The target was a thioesterase domain-containing protein from Bdellovibrionota.

Target sequence, possibly a single domain, with residues cited without a prefix: MSVAQPVNPFLAQMGIKLLKWEEGYAEFEMPIQTWHMNRQGALQGGVVSTLVDAACGYAGFYAPPGQPEVHGVTITLNVNFVSSTNSGVLKAVAKKIGGGRKIFFSEAQVFTETGVLIASGQGSFKYRTK

Starting antibody Fv, with heavy (H:) and light (L:) chains each numbered sequentially: VH: QVQLLESGGKLVKPGGSLRLSCAASGFTSSNGGMIWIRQAPGKGLEWISYIGADGSNTIYADSLMGRFTISRDNAKNSLYLQMNSLRTEDTAVYYCARSTRIYHPGSFSVKPFVHWGQGTLVTVSS VL: DIVMTQSPLSLPVTPGEPASISCRSSQSSQAIFGNNRLEWYLQKPGQSPQLLIYLASNRLSGVPDRFSGSGSGTDFTLKISRVEAEDAGVYYCMQVVNDLFTFGGGTKVEIK

The predicted pose of the binder on its target:
């Protein structure tokens, strides 16, 4: 684990960990826990959506080491729940796909370690002016 | 210096059972998935089974028809393959392999199977 | 079910000449933003398989730059720009898709 974890109590409580953070890119992992499941034994949609949101946002809110943090808010988030799983580790990967000075757009995909696509999504985000 | 060492391969009669072990050393964590692969004499590589890092998420090749069970004990850094109802077609060298995360600039990290054991021979013969 | 077809099955090569090995999947490899989970392994005589290429085109650290991988979707290629004697062995492609780990049938590279 070579990346400093962000101070975010909600992500920490979920078990969501930042693995890689570079200009326009973010990668997270989340070990699946039993409380992540709905009553049918499938991943709760909100849990998966939290991964997509975190990955998409971090991809555009990148701050290089030693630079001031970049902050903002989610404007929109769209998530397609393609499949589910009940164990293992989820990996969320995201790219910034465009934007300007005020707003950026990102896309993300969530996979199991064995190549099952769990979800895909896109989001738009607004930079907070300093 | 990660090392994997398979053991337990021997001569077994058809219908018998055998348990293989793979001892892992040198890992800084137990966060790697592991697989069993076999290679029959003069043949190619065939994937047998996968197990996730925490011992969950077990997956098997359909060709096994439920005869093999993968498990791991992370406290002992060990991987196991329980083989039942053995057939002559199960004669092979059995390898274990473990994934390792690779960070590559400009792309996302992946967990390919970087580390392989040297194999253990299972012979199923009358 | 996924079938990985390699060609040729056997490839005799004169040292210093190029070699090209093809791998075709019956089902498209899932890409993570254009990066296919396709790996190339070399098994030298009497040895365990060793990883050469991951994500279709990325060389593992320590693999000589004469090895290059390319392709996407269903068609992948491993090229050796100038074959050396130590490159002899059997080359396997492997794909991870939808809980399946599938190896190709192998290509035996022999030094003439």
């Amino acid at each position: 684990m070579s990346v400093a974890q962000p101070v975010n109590p909600f992500l920490a409580q979920m078990g969501i960990k930042l693995l890689k953070w570079e200009e326009g890119y973010a990668e997270f992992e989340m070990p699946i826990q039993t409380w992540h499941m709905n009553r049918q034994g499938a991943l709760q949609g909100g849990v998966v959506s939290t991964l997509v949101d975190a990955a998409c946002g971090y991809a555009g809110f990148y701050a290089p080491p030693g630079q001031p943090e970049v902050h903002g808010v989610t404007i929109t988030l769209n998530v397609n729940f393609v499949s589910s799983t009940n164990s293992g580790v989820l990996k969320a990967v995201a790219k910034k796909i465009g934007g300007g000075r005020k707003i950026f757009f990102s896309e993300a995909q969530v996979f199991t370690e064995t190549g099952v696509l769990i979800a895909s999504g896109q989001g738009s985000f607004k930079y907070r002016t300093k | 210096q990660v090392q994997l060492l398979e053991s337990g391969g021997k001569l077994v009669k058809p219908g018998g059972s055998l348990r293989l072990s793979c001892a892992a050393s040198g890992f800084t964590s137990s966060n790697g998935g592991m697989i069993w692969i076999r290679q029959a004499p003069g043949k190619g590589l065939e994937w047998i089974s996968y197990i996730g890092a925490d011992g969950s998420n077990t997956i098997y090749a359909d060709s096994l028809m439920g005869r093999f069970t993968i498990s791991r004990d992370n406290a002992k850094n060990s991987l196991y393959l329980q083989m039942n109802s053995l057939r002559t077609e199960d004669t092979a060298v059995y390898y274990c392999a473990r994934s390792t995360r690779i960070y590559h600039p400009g792309s996302f990290s992946v967990k390919p199977f970087v580390h392989w054991g040297q194999g253990t021979l299972v012979t199923v013969s009358s | 079910d996924i079938v990985m077809t390699q060609s040729p099955l056997s490839l005799p090569v004169t040292p210093g000449e190029p070699a090209s090995i093809s791998c075709r999947s019956s089902q498209s490899s899932q890409a993570i933003f254009g990066n296919n989970r396709l790996e190339w392994y070399l098994q030298k005589p009497g040895q365990s398989p060793q990883l050469l290429i991951y994500l279709a085109s990325n060389r593992l650290s320590g693999v000589p730059d004469r090895f290059s991988g390319s392709g996407s979707g269903t068609d992948f290629t491993l090229k050796i720009s100038r074959v050396e004697a130590e490159d002899a062995g059997v080359y396997y492609c492997m794909q991870v898709v939808n809980d399946l780990f599938t190896f190709g049938g192998g290509t035996k590279v022999e030094i003439k």

All structures and binding outcomes described here came from computational prediction, not from measurement.

We begin in CDR-H3, where H:K111→D gave a poorer predicted binder than the starting design, our initial reference. The lysine had formed a salt bridge with E113, whereas aspartate only grazed K91. H:N57 gained a hydrogen bond to E113, but L:N98 lost its backbone bond to G115. Reversing the charge beside a target glutamate was the likely problem.

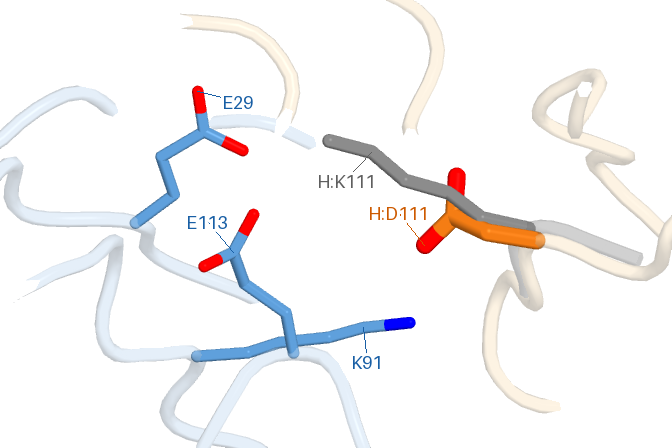
H:K111→D near E29, K91 and E113, with the old side chain gray, the new one orange and target residues blue. In every panel, a dashed line is a polar contact in that particular model; the text counts only contacts that most of the models share.

In CDR-L3, L:D99→E was expected to reduce affinity sharply. Aspartate had held T114 through backbone-to-backbone and side-chain hydrogen bonding. With glutamate, the complex could not be modelled with confidence, so there were no new contacts to interpret. The charge was unchanged, which suggested that one extra methylene was too much here.

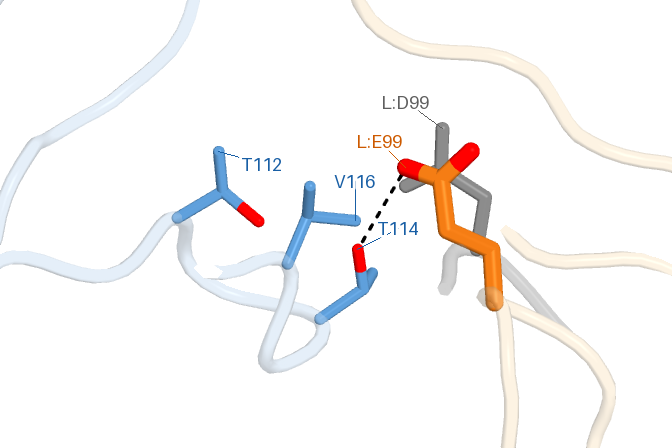
L:D99→E beside T112, T114 and V116.

The CDR-H3 variant H:H104→P was a better predicted binder and became the reference. Proline kept the backbone hydrogen bond that histidine had made to K20. Elsewhere, H:S109 gained a hydrogen bond to K91, while L:I32 lost contact with V93 and L:F33 lost its backbone bond to Q109. These exchanges did not clearly explain the gain, though proline may have stiffened the loop in a useful shape.

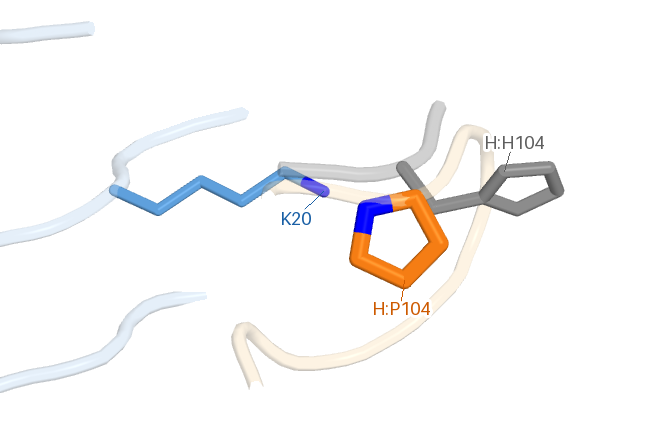
H:H104→P beside K20.

Predicted affinity was essentially unchanged by L:A31→V in CDR-L1. Alanine had only brushed Q109, while valine packed against F111, and L:I32 regained V93. However, the new bond from H:S109 to K91 disappeared. The gains and losses may have cancelled, and alanine stayed.

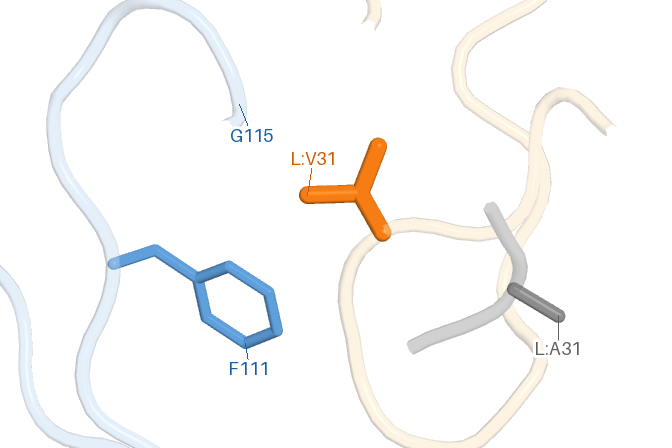
L:A31→V near F111 and G115, with the old binder laid onto the new pose.

Back in CDR-H3, H:R101→K made a poorer predicted binder. Arginine had packed against L19 and formed a salt bridge with E29, despite lying near the like-charged K91. Lysine preserved the salt bridge but lost the packing, so positive charge alone appeared insufficient.

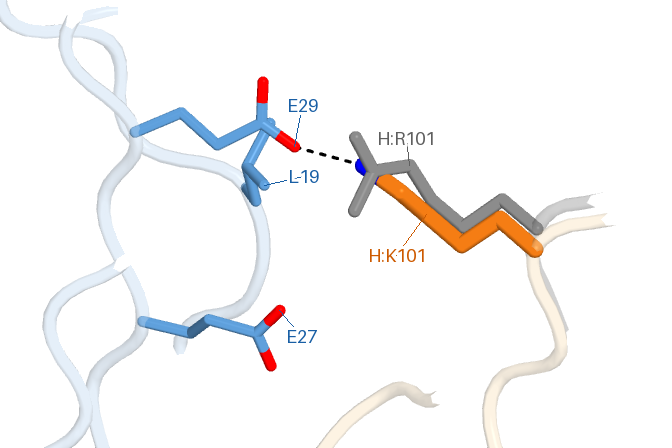
H:R101→K with L19, E27 and E29.

At the same position, H:R101→Q was expected to reduce affinity. The shorter, neutral glutamine gave up L19 and E29 and found no lasting partner. H:K111 picked up a salt bridge with E29, evidently without making up the loss, and the backbone bond between L:N98 and G115 broke.

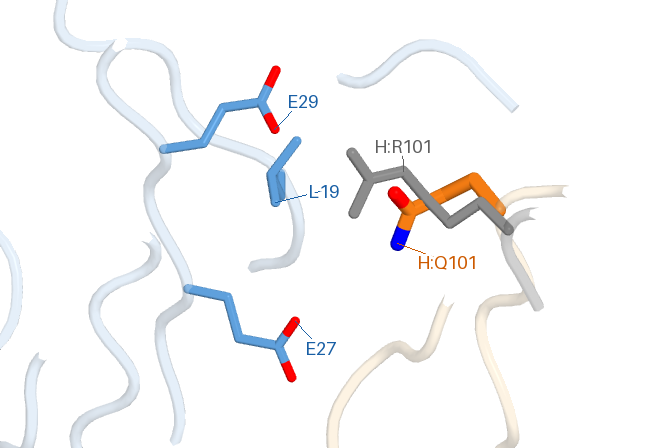
H:R101→Q with L19, E27 and E29.

A variant combining H:N57→D in CDR-H2, H:Y103→H in CDR-H3 and L:I32→L in CDR-L1 was a poorer predicted binder. H:57 remained at the fringe of the interface, near S87. At H:103, tyrosine had packed against M1 and hydrogen-bonded to its backbone, whereas histidine made only glancing contacts. At L:32, leucine traded F111 for V93, E107, A108 and Q109, with a backbone bond to Q109, while neighboring L:F33 lost A108. Broader contact at one position had not ensured a gain, but no single substitution could be blamed.

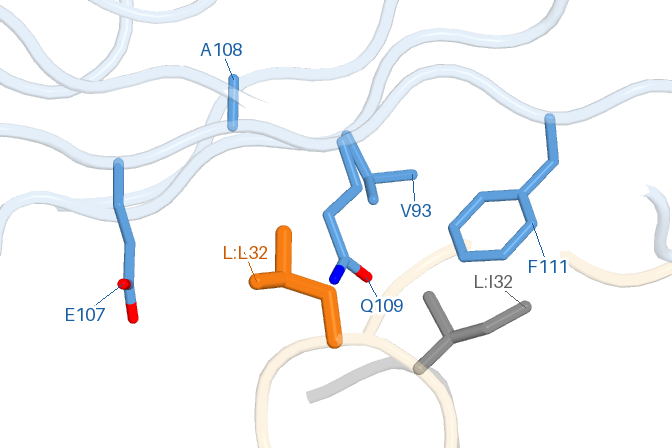
L:I32→L with V93, E107, A108, Q109 and F111.

An aromatic replacement, H:R101→Y, was also expected to reduce affinity. Tyrosine retained the packing on L19 but offered E29 a neutral hydrogen bond in place of the salt bridge. Lysine had kept the charge, tyrosine the packing and glutamine neither. The simplest inference was that arginine suited this site by supplying both.

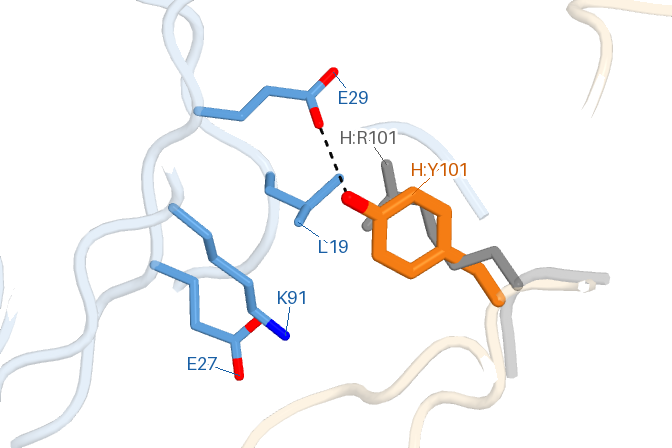
H:R101→Y with L19, E27, E29 and K91.

In CDR-H2, H:Y50→R produced a far poorer predicted binder. Tyrosine had hydrogen-bonded to E113 and rested against T114. Arginine kept the T114 contact and formed a salt bridge with E113, so the local contacts did not explain the drop. Farther away, L:I32 gained Q109, L:F33 lost A108 and L:N98 lost its bond to G115. Perhaps the rigid ring had helped seat this target loop in a way that a flexible, charged chain could not.

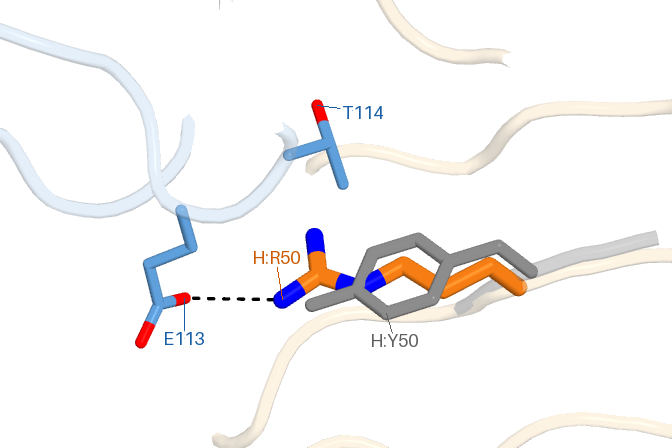
H:Y50→R beside E113 and T114.

The CDR-L1 substitution L:R37→S left predicted affinity about where it was, and the reference stood. Arginine had hydrogen-bonded to the E113 backbone, while serine made no persistent contact. H:F108 gained packing on E27, and H:S109 lost a bond to K91. Arginine therefore seemed to contribute little net benefit here.

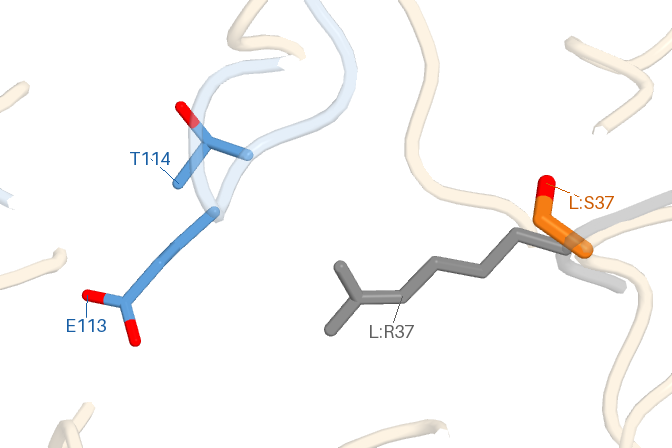
L:R37→S beside E113 and T114.

Together, H:N57→T in CDR-H2, L:Q30→L in CDR-L1 and L:D99→N in CDR-L3 were expected to enhance affinity, and all three entered the reference. Where asparagine at H:57 had made only passing contacts, threonine hydrogen-bonded to S87 and the G88 backbone. At L:30, leucine turned glutamine's marginal contact with L117 into hydrophobic packing. At L:99, asparagine, nearly the same shape as aspartate but neutral, preserved the hydrogen bonding to T114 while giving up packing on V116. The credit could not be divided among them.

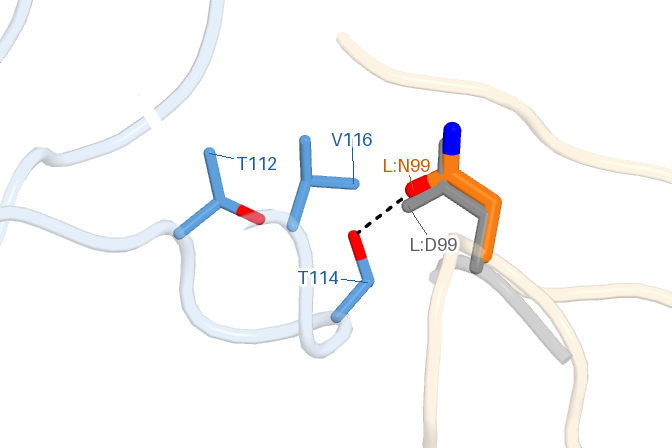
L:D99→N beside T112, T114 and V116.

From this reference, L:N99→T yielded a much poorer predicted binder. Threonine still touched T114 but lost all of asparagine's hydrogen bonding to it, and adjacent L:N98 lost its bond to G115. H:Y103 also shifted from L19 to M1. Alongside the glutamate result, this suggested a need for the geometry shared by aspartate and asparagine, which neither a longer nor a β-branched side chain reproduced.

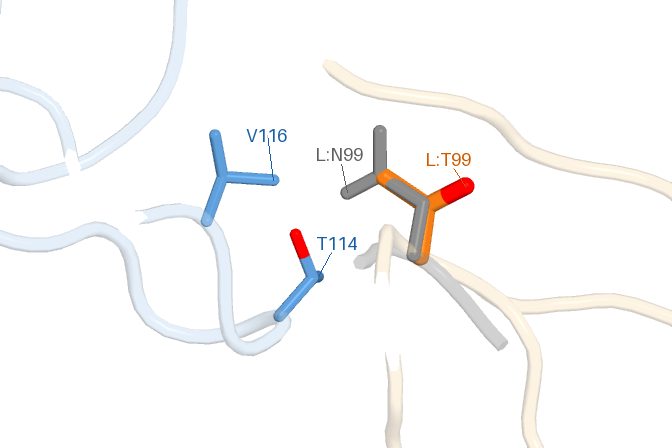
L:N99→T beside T114 and V116.

Returning to CDR-L1, L:R37→F was expected to enhance affinity and was carried forward. Arginine's hydrogen bond to the E113 backbone gave way to packing against F111. Since serine had earlier made little difference, the benefit probably came from the new aromatic contact rather than simply from removing a charge.

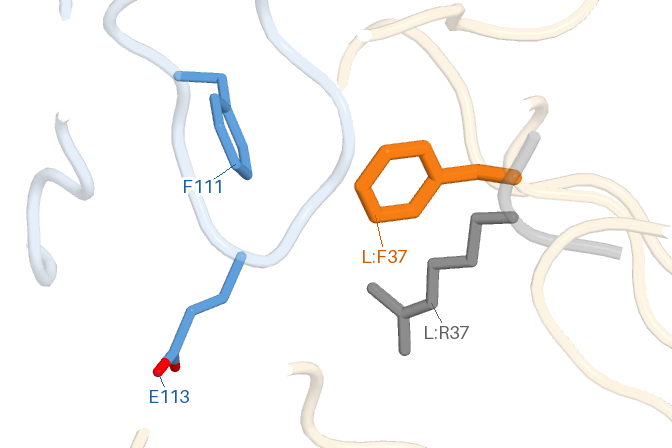
L:R37→F with F111 and E113.

The combination of H:T57→S, L:I32→Y and L:F37→W was a poorer predicted binder. Serine lost threonine's hydrogen bonds to S87 and G88, although neighboring H:S56 picked up bonds to those residues. Tyrosine at L:32 kept F111 and exchanged Q109 for V93. Tryptophan left F111 for E113, T114 and G115, while H:F108 also lost F111 and L:L30 lost G115. Thinner packing around F111 was a plausible cause, but the substitutions were not tested separately.

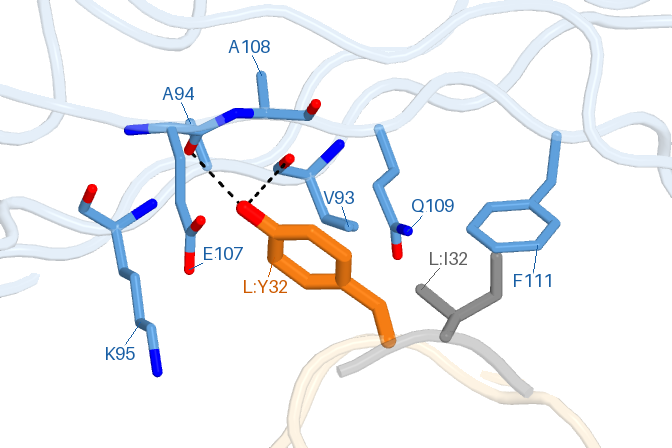
L:I32→Y with V93, K95, E107, Q109 and F111.

The best design overall thus carried H:N57→T, H:H104→P, L:Q30→L, L:R37→F and L:D99→N. It was a far better predicted binder than the start, with a confidently modelled interface.

Final sequence: VH: QVQLLESGGKLVKPGGSLRLSCAASGFTSSNGGMIWIRQAPGKGLEWISYIGADGSTTIYADSLMGRFTISRDNAKNSLYLQMNSLRTEDTAVYYCARSTRIYPPGSFSVKPFVHWGQGTLVTVSS VL: DIVMTQSPLSLPVTPGEPASISCRSSQSSLAIFGNNFLEWYLQKPGQSPQLLIYLASNRLSGVPDRFSGSGSGTDFTLKISRVEAEDAGVYYCMQVVNNLFTFGGGTKVEIK

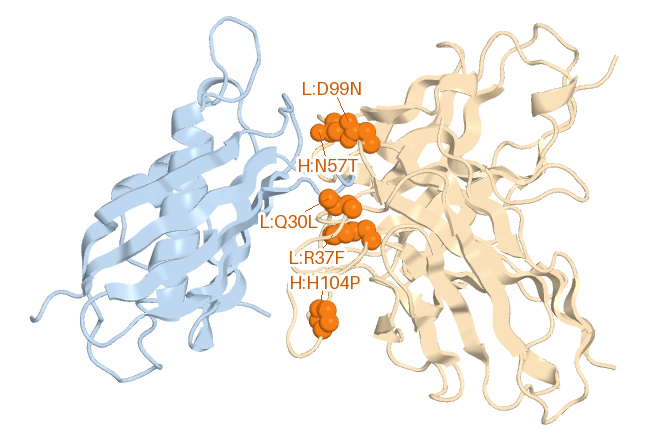
The final complex, with the target pale blue, the binder pale orange and side chains that differ from the start as orange spheres.

So what did this target want? On the strand surface around V93, Q109 and F111, the predictions favored hydrophobic packing from L:I32, L:F33, L:F37 and H:F108, with only L:F37 shown to help on its own. At the E113–G115 loop, they favored tyrosine at H:50, lysine at H:111 and asparagine or aspartate at L:99, with H:I59, L:V96 and L:F101 also packing around T114. The backbone bond from L:N98 to G115 seemed worth protecting, since every variant seen to lose it was a poorer predicted binder.

In CDR-H3, the predictions favored arginine at H:101 to engage L19 and E29 together, and proline at H:104, while H:S107 and H:S109 supplied hydrogen bonds to K20, E27 and K91. Threonine at H:57 and leucine at L:30 were supported only as part of a combination. The predictions argued against aspartate at H:111, against replacements at H:101 that sacrificed either charge or packing, and most strongly against glutamate or threonine at L:99 and arginine at H:50.